Side-chain replacements in a nanobody directed at a Solirubrobacter methyltransferase family protein

The target was a methyltransferase family protein from Solirubrobacter: MTAIAALPADALYGRLLASAAQHLDGSGPAPRARIRGADGVSAELPLDRWLAPADATDDAILADVQAPVLDMGCGPGRHLARLRELGKHGLGVDLSPVAVAFARERGATAISGSLWDEVPGRYRTILLLDGNIGIGGAPVLLLKRAVELLAPDGVIVVETDAAGVPTRRVRVRIEAPDMVSEWFRWARVGADDAALIAGRAGLRVRDRRELSGRTFVTLGRRP

The starting binder was a nanobody (VHH), numbered sequentially along its chain: QVQLVESGGALVQPGGSLRLSCAASGRTSRILFMRWYRQAPGKEREWVAYIFLSVDMALYEDSVKGRFTISRDDARNTVYLQMNSLKPEDTAVYYCAALAYVRGAFRFYWGQGTQVTVSS

Structure prediction before any mutation:
Amino acid sequence: MTAIAALPADALYGRLLASAAQHLDGSGPAPRARIRGADGVSAELPLDRWLAPADATDDAILADVQAPVLDMGCGPGRHLARLRELGKHGLGVDLSPVAVAFARERGATAISGSLWDEVPGRYRTILLLDGNIGIGGAPVLLLKRAVELLAPDGVIVVETDAAGVPTRRVRVRIEAPDMVSEWFRWARVGADDAALIAGRAGLRVRDRRELSGRTFVTLGRRP
Amino acid sequence: QVQLVESGGALVQPGGSLRLSCAASGRTSRILFMRWYRQAPGKEREWVAYIFLSVDMALYEDSVKGRFTISRDDARNTVYLQMNSLKPEDTAVYYCAALAYVRGAFRFYWGQGTQVTVSS
């Protein structure tokens, strides 16, 4: 019986992305990875989807965004690659240097580092997709950070959990069969709480869309 | 679109050292990372070491940590595997592989392999 090694989350994430790329090429098994909360809730980590080309839901969300675009927590660059195909300039930020390397190979402009550190420019659209409103476990602080980077007429597009799903802060970790990450802070934000959370950051909900079981809200500055 | 040629495999005594080379040619600017694998007779290929070429990151399989070191020479488009304290269990054909983003997809390219034999 072998003890499971604990790694920093970005290191395990990078290894899992490399494994998913091998699987998508047909030269390896699908990586088996989950994100698990200290509350016992877990979900499959959709690594293959993050490396695959943008799908119809991505297209529907990205069709109306205005450049320049900031993708907060861009991962391996699925949304930025599609934005580039649409002629829309963007910047990605992600903690994982490996994820940023994947994004750059897809033609995205991306930097590895904390979204709380210096990020150049002001953006007409800021994306918090794939649950990224949960980064750091402090959704109001994250939205305030996004407002600092937002152009005067800009909007923030947030993917939330569905209506009826409670908003909560939780410590989470990434789990694979032979490895786990260290615990890190996260938040799950349900659609019912979007207006309250946005209001605390000086924002208002301008629009809400349900697409293929996913929920998206568009936030703008208050008048 | 990426070709890889391994070299440096040899017969060595237990406890010895060997350095393998993997020279890349073709669209080398599209390579995201390179890996060493090995395949012993009758076994499946297993990974040994990674190097991510765009960042300073190398990873090792547990059984080789502290004994093997992966490194690179960007001017020659070559990745090396320095193997120290070799054991009979390290006997295998060693392959390098590269992951590149080509024509909208992530693809692996493999070398032909180089034989390492550790024999008393």
């Amino acid at each position: 019986m072998t003890a499971i090694a604990a790694l920093p989350a970005d290191a395990l994430y990078g290894r899992l992305l490399a494994s998913a790329a091998q699987h998508l090429d047909g030269s390896g098994p699908a990586p088996r990875a989950r994100i698990r909360g200290a509350d016992g809730v877990s979900a499959e980590l959709p690594l293959d989807r993050w490396l695959a080309p943008a799908d119809a839901t991505d297209d529907a969300i990205l069709a109306d965004v205005q450049a320049p675009v900031l993708d907060m927590g861009c991962g391996p660059g699925r949304h930025l690659a599609r934005l580039r195909e649409l002629g829309k300039h963007g910047l990605g930020v992600d903690l994982s240097p490996v994820a940023v390397a994947f994004a750059r190979e897809r033609g995205a402009t991306a930097i590895s580092g904390s979204l709380w550190d210096e990020v150049p420019g002001r953006y007409r659209t800021i994306l918090l997709l794939d649950g990224n409103i949960g980064i750091g476990g402090a959704p109001v602080l994250l939205l305030k950070r996004a407002v600092e980077l937002l152009a005067p007429d800009g909007v923030i597009v947030v993917e939330t959990d569905a209506a009826g799903v409670p908003t909560r802060r939780v410590r989470v970790r990434i789990e694979a069969p032979d490895m786990v990450s260290e615990w890190f802070r996260w938040a799950r934000v349900g659609a019912d709480d979007a207006a309250l959370i946005a209001g605390r950051a000086g924002l208002r909900v301008r629009d809400r869309r349900e697409l293929s079981g996913r929920t998206f809200v568009t936030l703008g500055r208050r008048p | 679109q990426v070709q890889l040629v391994e070299s440096g495999g040899a017969l060595v005594q237990p406890g010895g050292s060997l350095r393998l080379s993997c020279a890349a040619s073709g669209r080398t600017s599209r390579i995201l990372f390179m890996r060493w694998y090995r395949q012993a007779p009758g076994k499946e290929r297993e990974w040994v070491a990674y190097i991510f070429l765009s960042v300073d990151m190398a990873l090792y399989e547990d059984s080789v940590k502290g004994r093997f070191t992966i490194s690179r020479d960007d001017a020659r488009n070559t990745v090396y595997l320095q193997m120290n304290s070799l054991k009979p269990e390290d006997t295998a054909v060693y392959y390098c592989a590269a992951l590149a983003y080509v024509r909208g997809a992530f693809r692996f390219y493999w070398g032909q392999g180089t034989q390492v034999t550790v024999s008393s």

All structures and binding outcomes below were predicted rather than measured, and experiments might show otherwise.

1. Under the Leu32Phe replacement in the binder's CDR1, interaction with the target was predicted to be strongly favoured. Leucine had rested against target Phe102 and Glu105; phenylalanine kept both and also reached Ala101, suggesting that the broad ring covered this helical surface better. Binder Arg27 took over from Arg30 in a salt bridge to target Glu105, binder Tyr101 gained a backbone hydrogen bond to the same glutamate, and binder Phe52 met target Phe102. This design became the current lead.

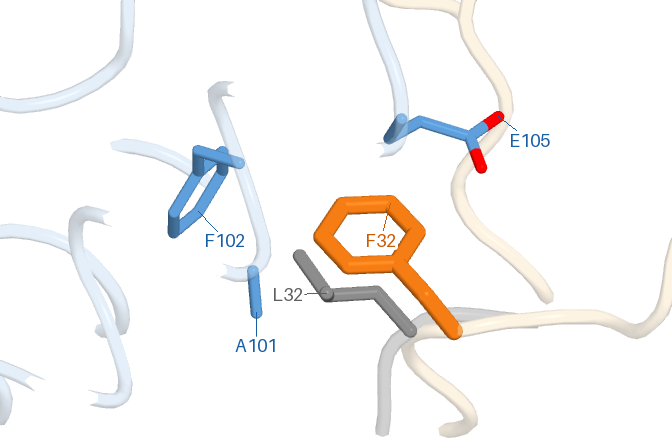
Leu32Phe is shown with the old side chain in gray, the new one in orange, and target Ala101, Phe102 and Glu105 in blue. Dashes in these pictures mark polar contacts in a single prediction; the text follows the consensus of the predictions, so the two can differ.

2. With Met57Tyr in CDR2, the modelled binder held the target far less firmly than the current lead did. Methionine had lain against target Val98, whereas the tyrosine design could not be placed reliably. A rigid ring may have fitted poorly where a flexible chain had served, and Met57 was kept.

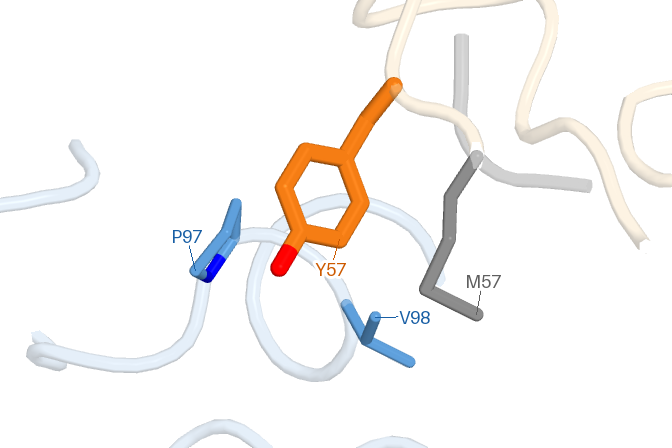
Met57Tyr is shown beside target Pro97 and Val98.

3. Next came Phe33Met in CDR1, which worsened predicted binding. The ring had packed against target Ala18, which methionine only grazed. Binder Trp47, Met57 and Phe106 gained contacts with target Arg15, Pro97 and Ala21, respectively, but the interactions that binder Arg27, Phe52 and Tyr101 had acquired in design 1 disappeared. The ring, which perhaps supported that wider arrangement, was retained.

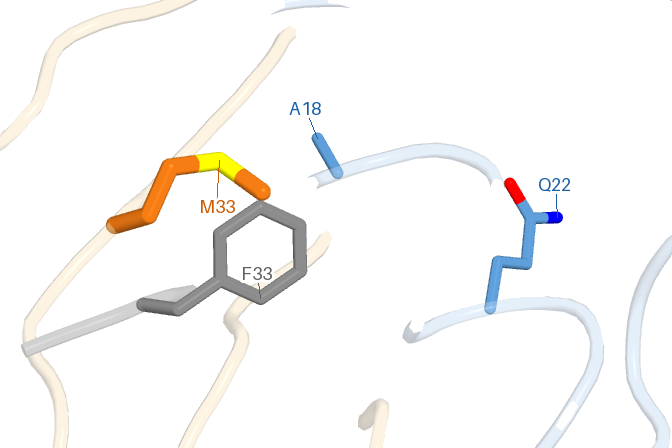
Phe33Met is shown with target Ala18 and Gln22.

4. When Tyr50Thr was made in CDR2, recognition of the target was expected to deteriorate sharply. Tyrosine had contacted target Ala18, and with threonine no dependable binding arrangement emerged. The shorter side chain probably could not span the distance to the helix. The current lead stood.

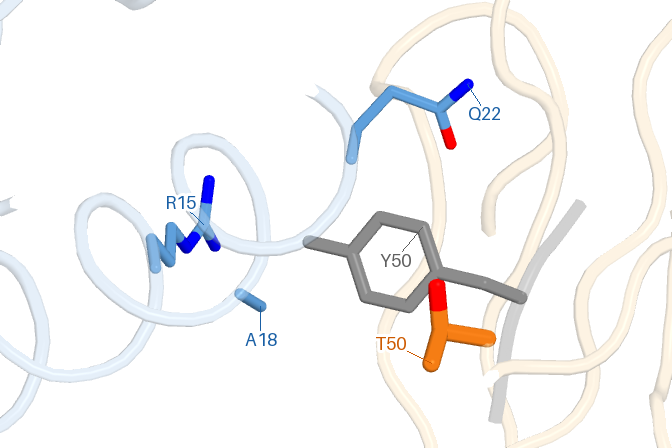
Tyr50Thr appears with target Arg15, Ala18 and Gln22.

5. Computed binding after Leu99Trp in CDR3 was far worse than that of the current lead. Leucine had sat against target Phe102, but the tryptophan design's position was uncertain. Although both side chains are hydrophobic, the much larger indole may have exceeded the available space. Leucine stayed.

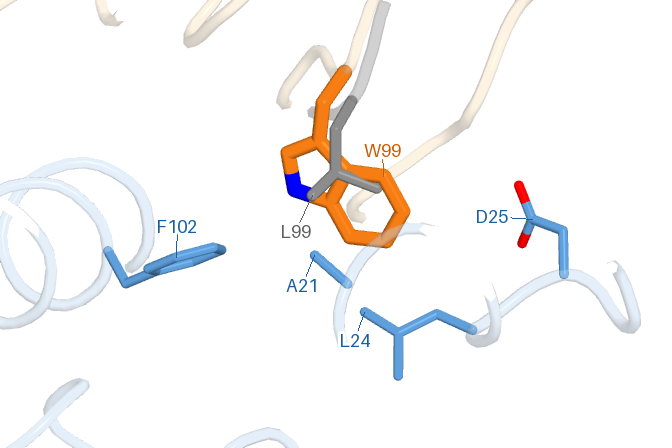
Leu99Trp is drawn with target Ala21, Leu24, Asp25 and Phe102.

6. Under Phe32Glu in CDR1, the modelled interaction was strongly disfavoured. Glutamate kept contact with target Glu105 and formed a backbone hydrogen bond to it, but gave up the ring's packing against target Ala101 and Phe102. The binder shifted, bringing its Phe33 onto all three residues and separating its Phe52 from target Phe102. Lost nonpolar cover and two neighbouring negative charges plausibly outweighed the gains, and the design was set aside.

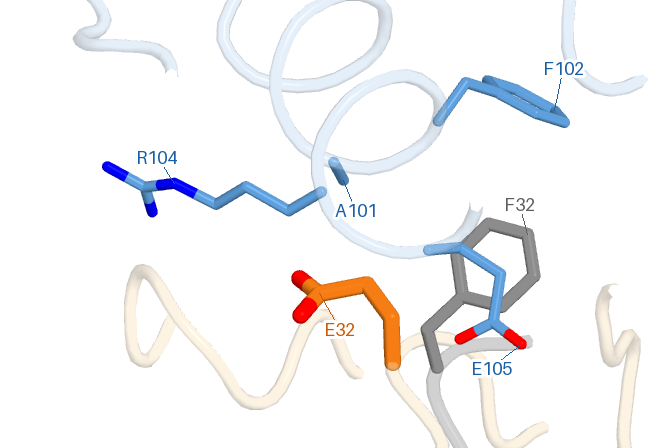
Phe32Glu is shown with target Ala101, Phe102, Arg104 and Glu105.

7. With Tyr101Asp in CDR3, the binder was predicted to hold the target much less firmly. Tyrosine had lain along target Glu105 and Arg106, with a backbone hydrogen bond to the former. The aspartate design yielded no well-defined complex and was dropped. A short carboxylate offers little packing surface and may have been repelled by the target glutamate.

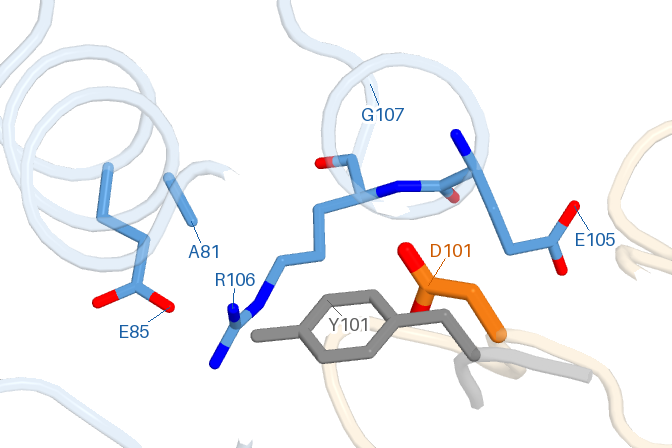
Tyr101Asp is laid onto the earlier design's pose, with target residues including Glu85, Glu105 and Arg106.

8. Gly104Phe, also in CDR3, greatly worsened computed binding. Glycine had only brushed target Pro53, and with phenylalanine the binder could not be confidently positioned. So slight a contact did not explain the loss, though the loop may have needed glycine's small size or backbone freedom. Glycine was kept.

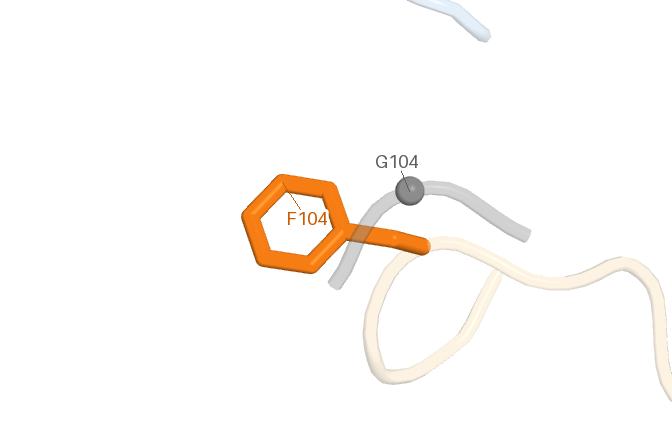
Gly104Phe is shown with no target residue close enough to be drawn.

9. Once Phe106Arg was made in CDR3, predicted recognition deteriorated severely. The ring had nestled among target Leu51, Phe102, Glu105 and Arg106, whereas the arginine design had no reliable placement. Arginine could in principle have paired with the glutamate, but its charge was probably ill suited to the nonpolar residues and the target's own arginine. The current lead was unchanged.

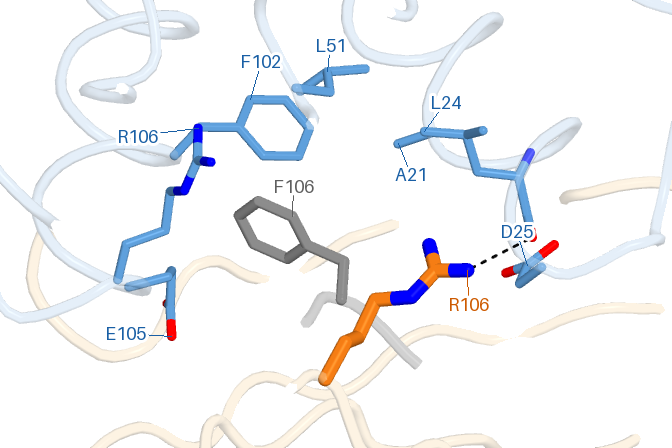
Phe106Arg appears among target residues including Leu51, Phe102, Glu105 and Arg106.

10. Expected binding after Phe106Met fell far below that of the current lead. The ring's contacts again gave way to an uncertain complex. Because methionine is uncharged and hydrophobic, the two replacements together suggested that this site required the shape of a flat ring as well as nonpolar character. Binder Phe106 remained.

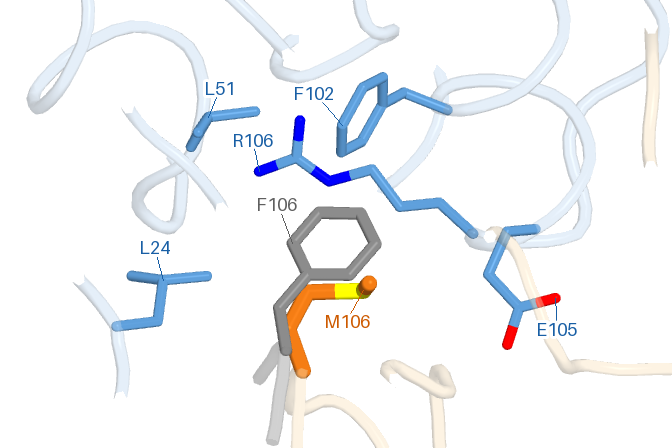
Phe106Met is laid onto the earlier design's pose beside target Leu24, Leu51, Phe102, Glu105 and Arg106.

11. Under Phe52Gly in CDR2, interaction was computed to be heavily disfavoured. Phenylalanine had bridged target Ala18, Val98 and Phe102, and without it no convincing binding geometry was found. Removing the side chain likely left this hydrophobic patch uncovered and may have loosened the loop. The replacement was discarded.

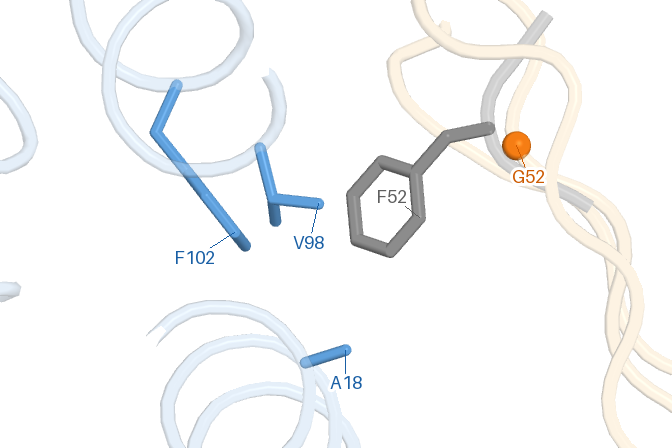
Phe52Gly is drawn with target Ala18, Val98 and Phe102.

12. With Ala100Asn in CDR3, the modelled binder held the target far more weakly. Alanine had made only glancing contact with target Glu105, and the asparagine design could not be placed with confidence. The contacts offered no clear reason, although a larger polar group might have disturbed the loop. Alanine was retained.

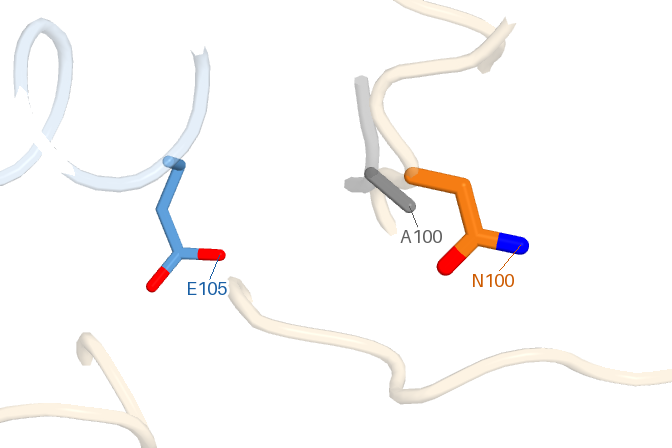
Ala100Asn is shown beside target Glu105.

13. Then came Arg30Glu in CDR1, which greatly worsened predicted binding. Arginine had no persistent target contact in the current lead, so no lost interaction accounted for the poorly defined complex. Reversing the charge in the vicinity of target Glu105 was one possible cause. The design was not carried forward.

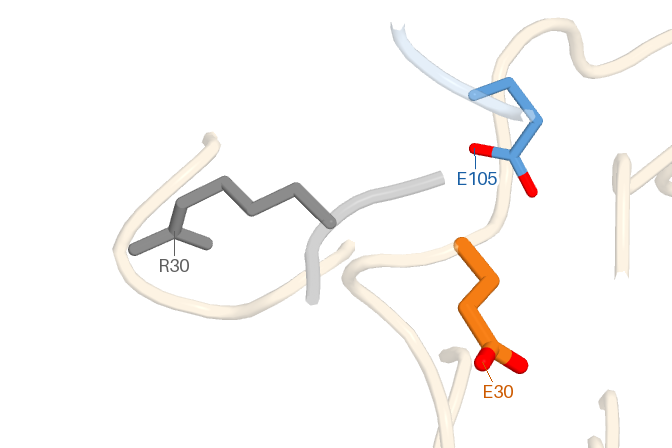
Arg30Glu is laid onto the earlier design's pose with target Glu105.

14. When Phe108Ile was made in CDR3, recognition was expected to deteriorate steeply. The ring had covered target Ala21, Gln22 and Asp25, and isoleucine reached only the latter two. The binder moved: its Arg35 hydrogen-bonded to the backbone of target Ala18, its Ser54 did so to target Glu105, and its Phe52 met target Ala101. However, it lost the Arg27 salt bridge and the packing of its Phe32 and Val55 against target Ala101 and Pro97, respectively. The ring appeared to help set the binder's orientation, and it was kept.

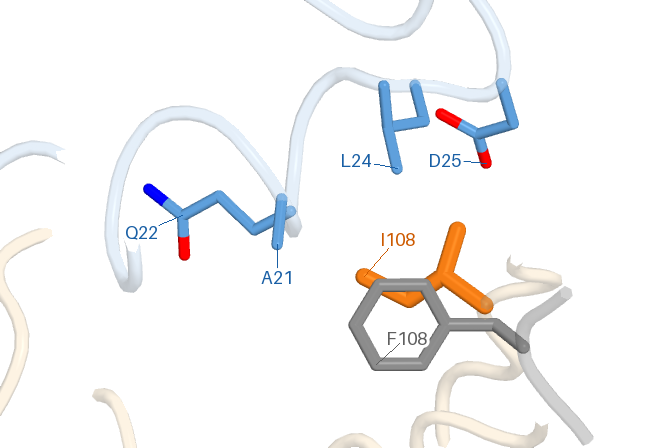
Phe108Ile appears with target Ala21, Gln22, Leu24 and Asp25.

15. Predicted binding after Phe52Ile in CDR2 was better than that of the current lead. Where phenylalanine had pressed against target Ala18, Val98 and Phe102, isoleucine only skimmed these and Ala101, while binder Phe33 gained contact with target Phe102. The lighter contacts alone did not explain the gain. Isoleucine may have made room for the neighbouring ring while preserving hydrophobic bulk that glycine lacked. This design, carrying Leu32Phe/Phe52Ile, became the current lead.

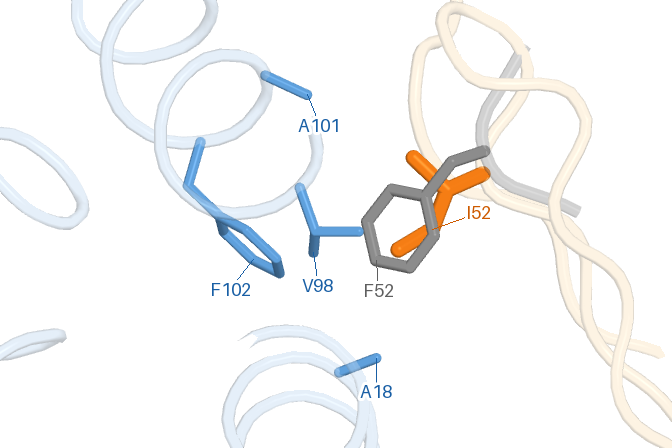
Phe52Ile is shown with target Ala18, Val98, Ala101 and Phe102.

16. Under Phe33Val in CDR1, the computed interaction was strongly disfavoured. In the current lead the ring contacted target Ala18, Ala21 and Phe102, whereas valine left the binder without a trustworthy placement. Its short, branched side chain probably could not span these residues. As with methionine earlier, hydrophobicity alone seemed insufficient, and phenylalanine stayed.

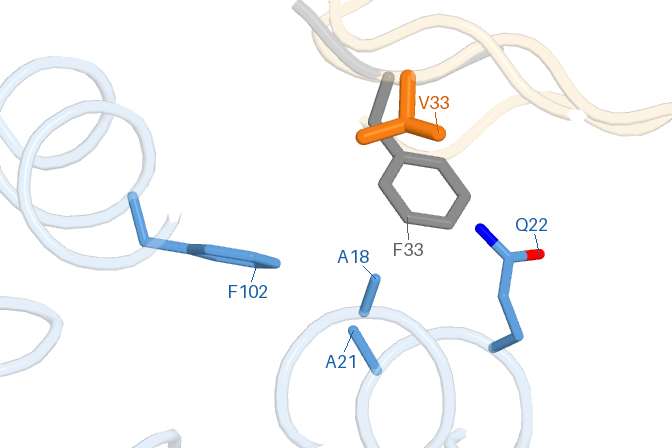
Phe33Val is drawn with target Ala18, Ala21, Gln22 and Phe102.

17. With Ala105Arg in CDR3, the binder was predicted to hold the target about as firmly as before. Alanine had made no lasting contact, while the longer arginine reached target Pro53. This apparently peripheral contact brought no clear benefit, and the current lead was retained.

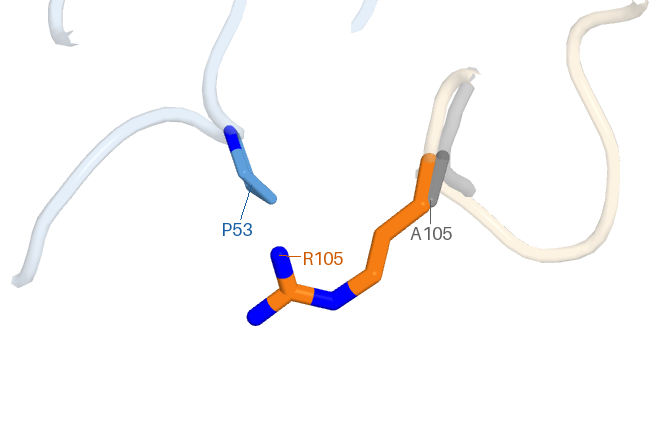
Ala105Arg is shown beside target Pro53.

The best design overall was Leu32Phe/Phe52Ile, with a confidently modelled interface and far better predicted binding than the starting nanobody: QVQLVESGGALVQPGGSLRLSCAASGRTSRIFFMRWYRQAPGKEREWVAYIILSVDMALYEDSVKGRFTISRDDARNTVYLQMNSLKPEDTAVYYCAALAYVRGAFRFYWGQGTQVTVSS

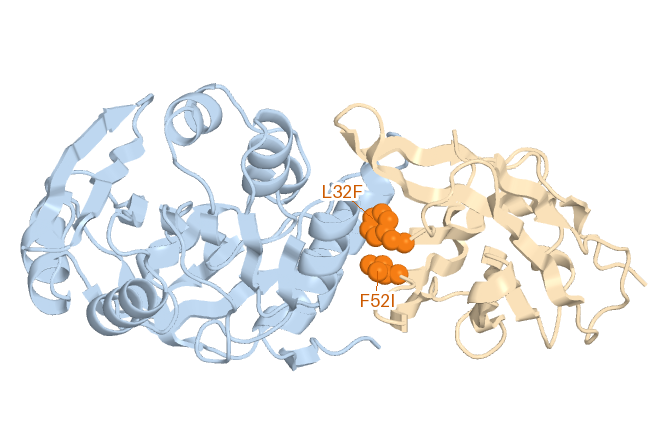
The whole final complex is shown with the target in pale blue, the binder in pale orange, and the Leu32Phe/Phe52Ile side chains as orange spheres.

The predictions favoured a binder that laid aromatic rings across the target's helices. Binder Phe32 covered target Ala101, Phe102 and Glu105, and binder Phe33 linked target Ala18 and Ala21 with Phe102. Binder Tyr101 and Phe106 both lay against target Glu105 and Arg106, the phenylalanine also reaching target Leu51 and Phe102. Binder Tyr50 and Phe108 shared target Gln22. Every non-aromatic replacement tried for these rings weakened predicted binding. Binder Arg35, in a salt bridge with target Asp25, and binder Trp47 and Val55, against target Gln22 and Pro97, also took part but were never varied.

Elsewhere on the binder, the predictions favoured moderately sized nonpolar side chains at Ile52, Met57 and Leu99, and small residues at Ala100 and Gly104, while position 105 accepted either alanine or arginine. They argued against large rings at binder positions 57, 99 and 104, against removing the side chain at 52, and against acidic residues at 30, 32 and 101, possibly because of target Glu105. Added contacts alone did not ensure better predicted binding, which seemed to depend on matching the size and shape of each side chain to its site.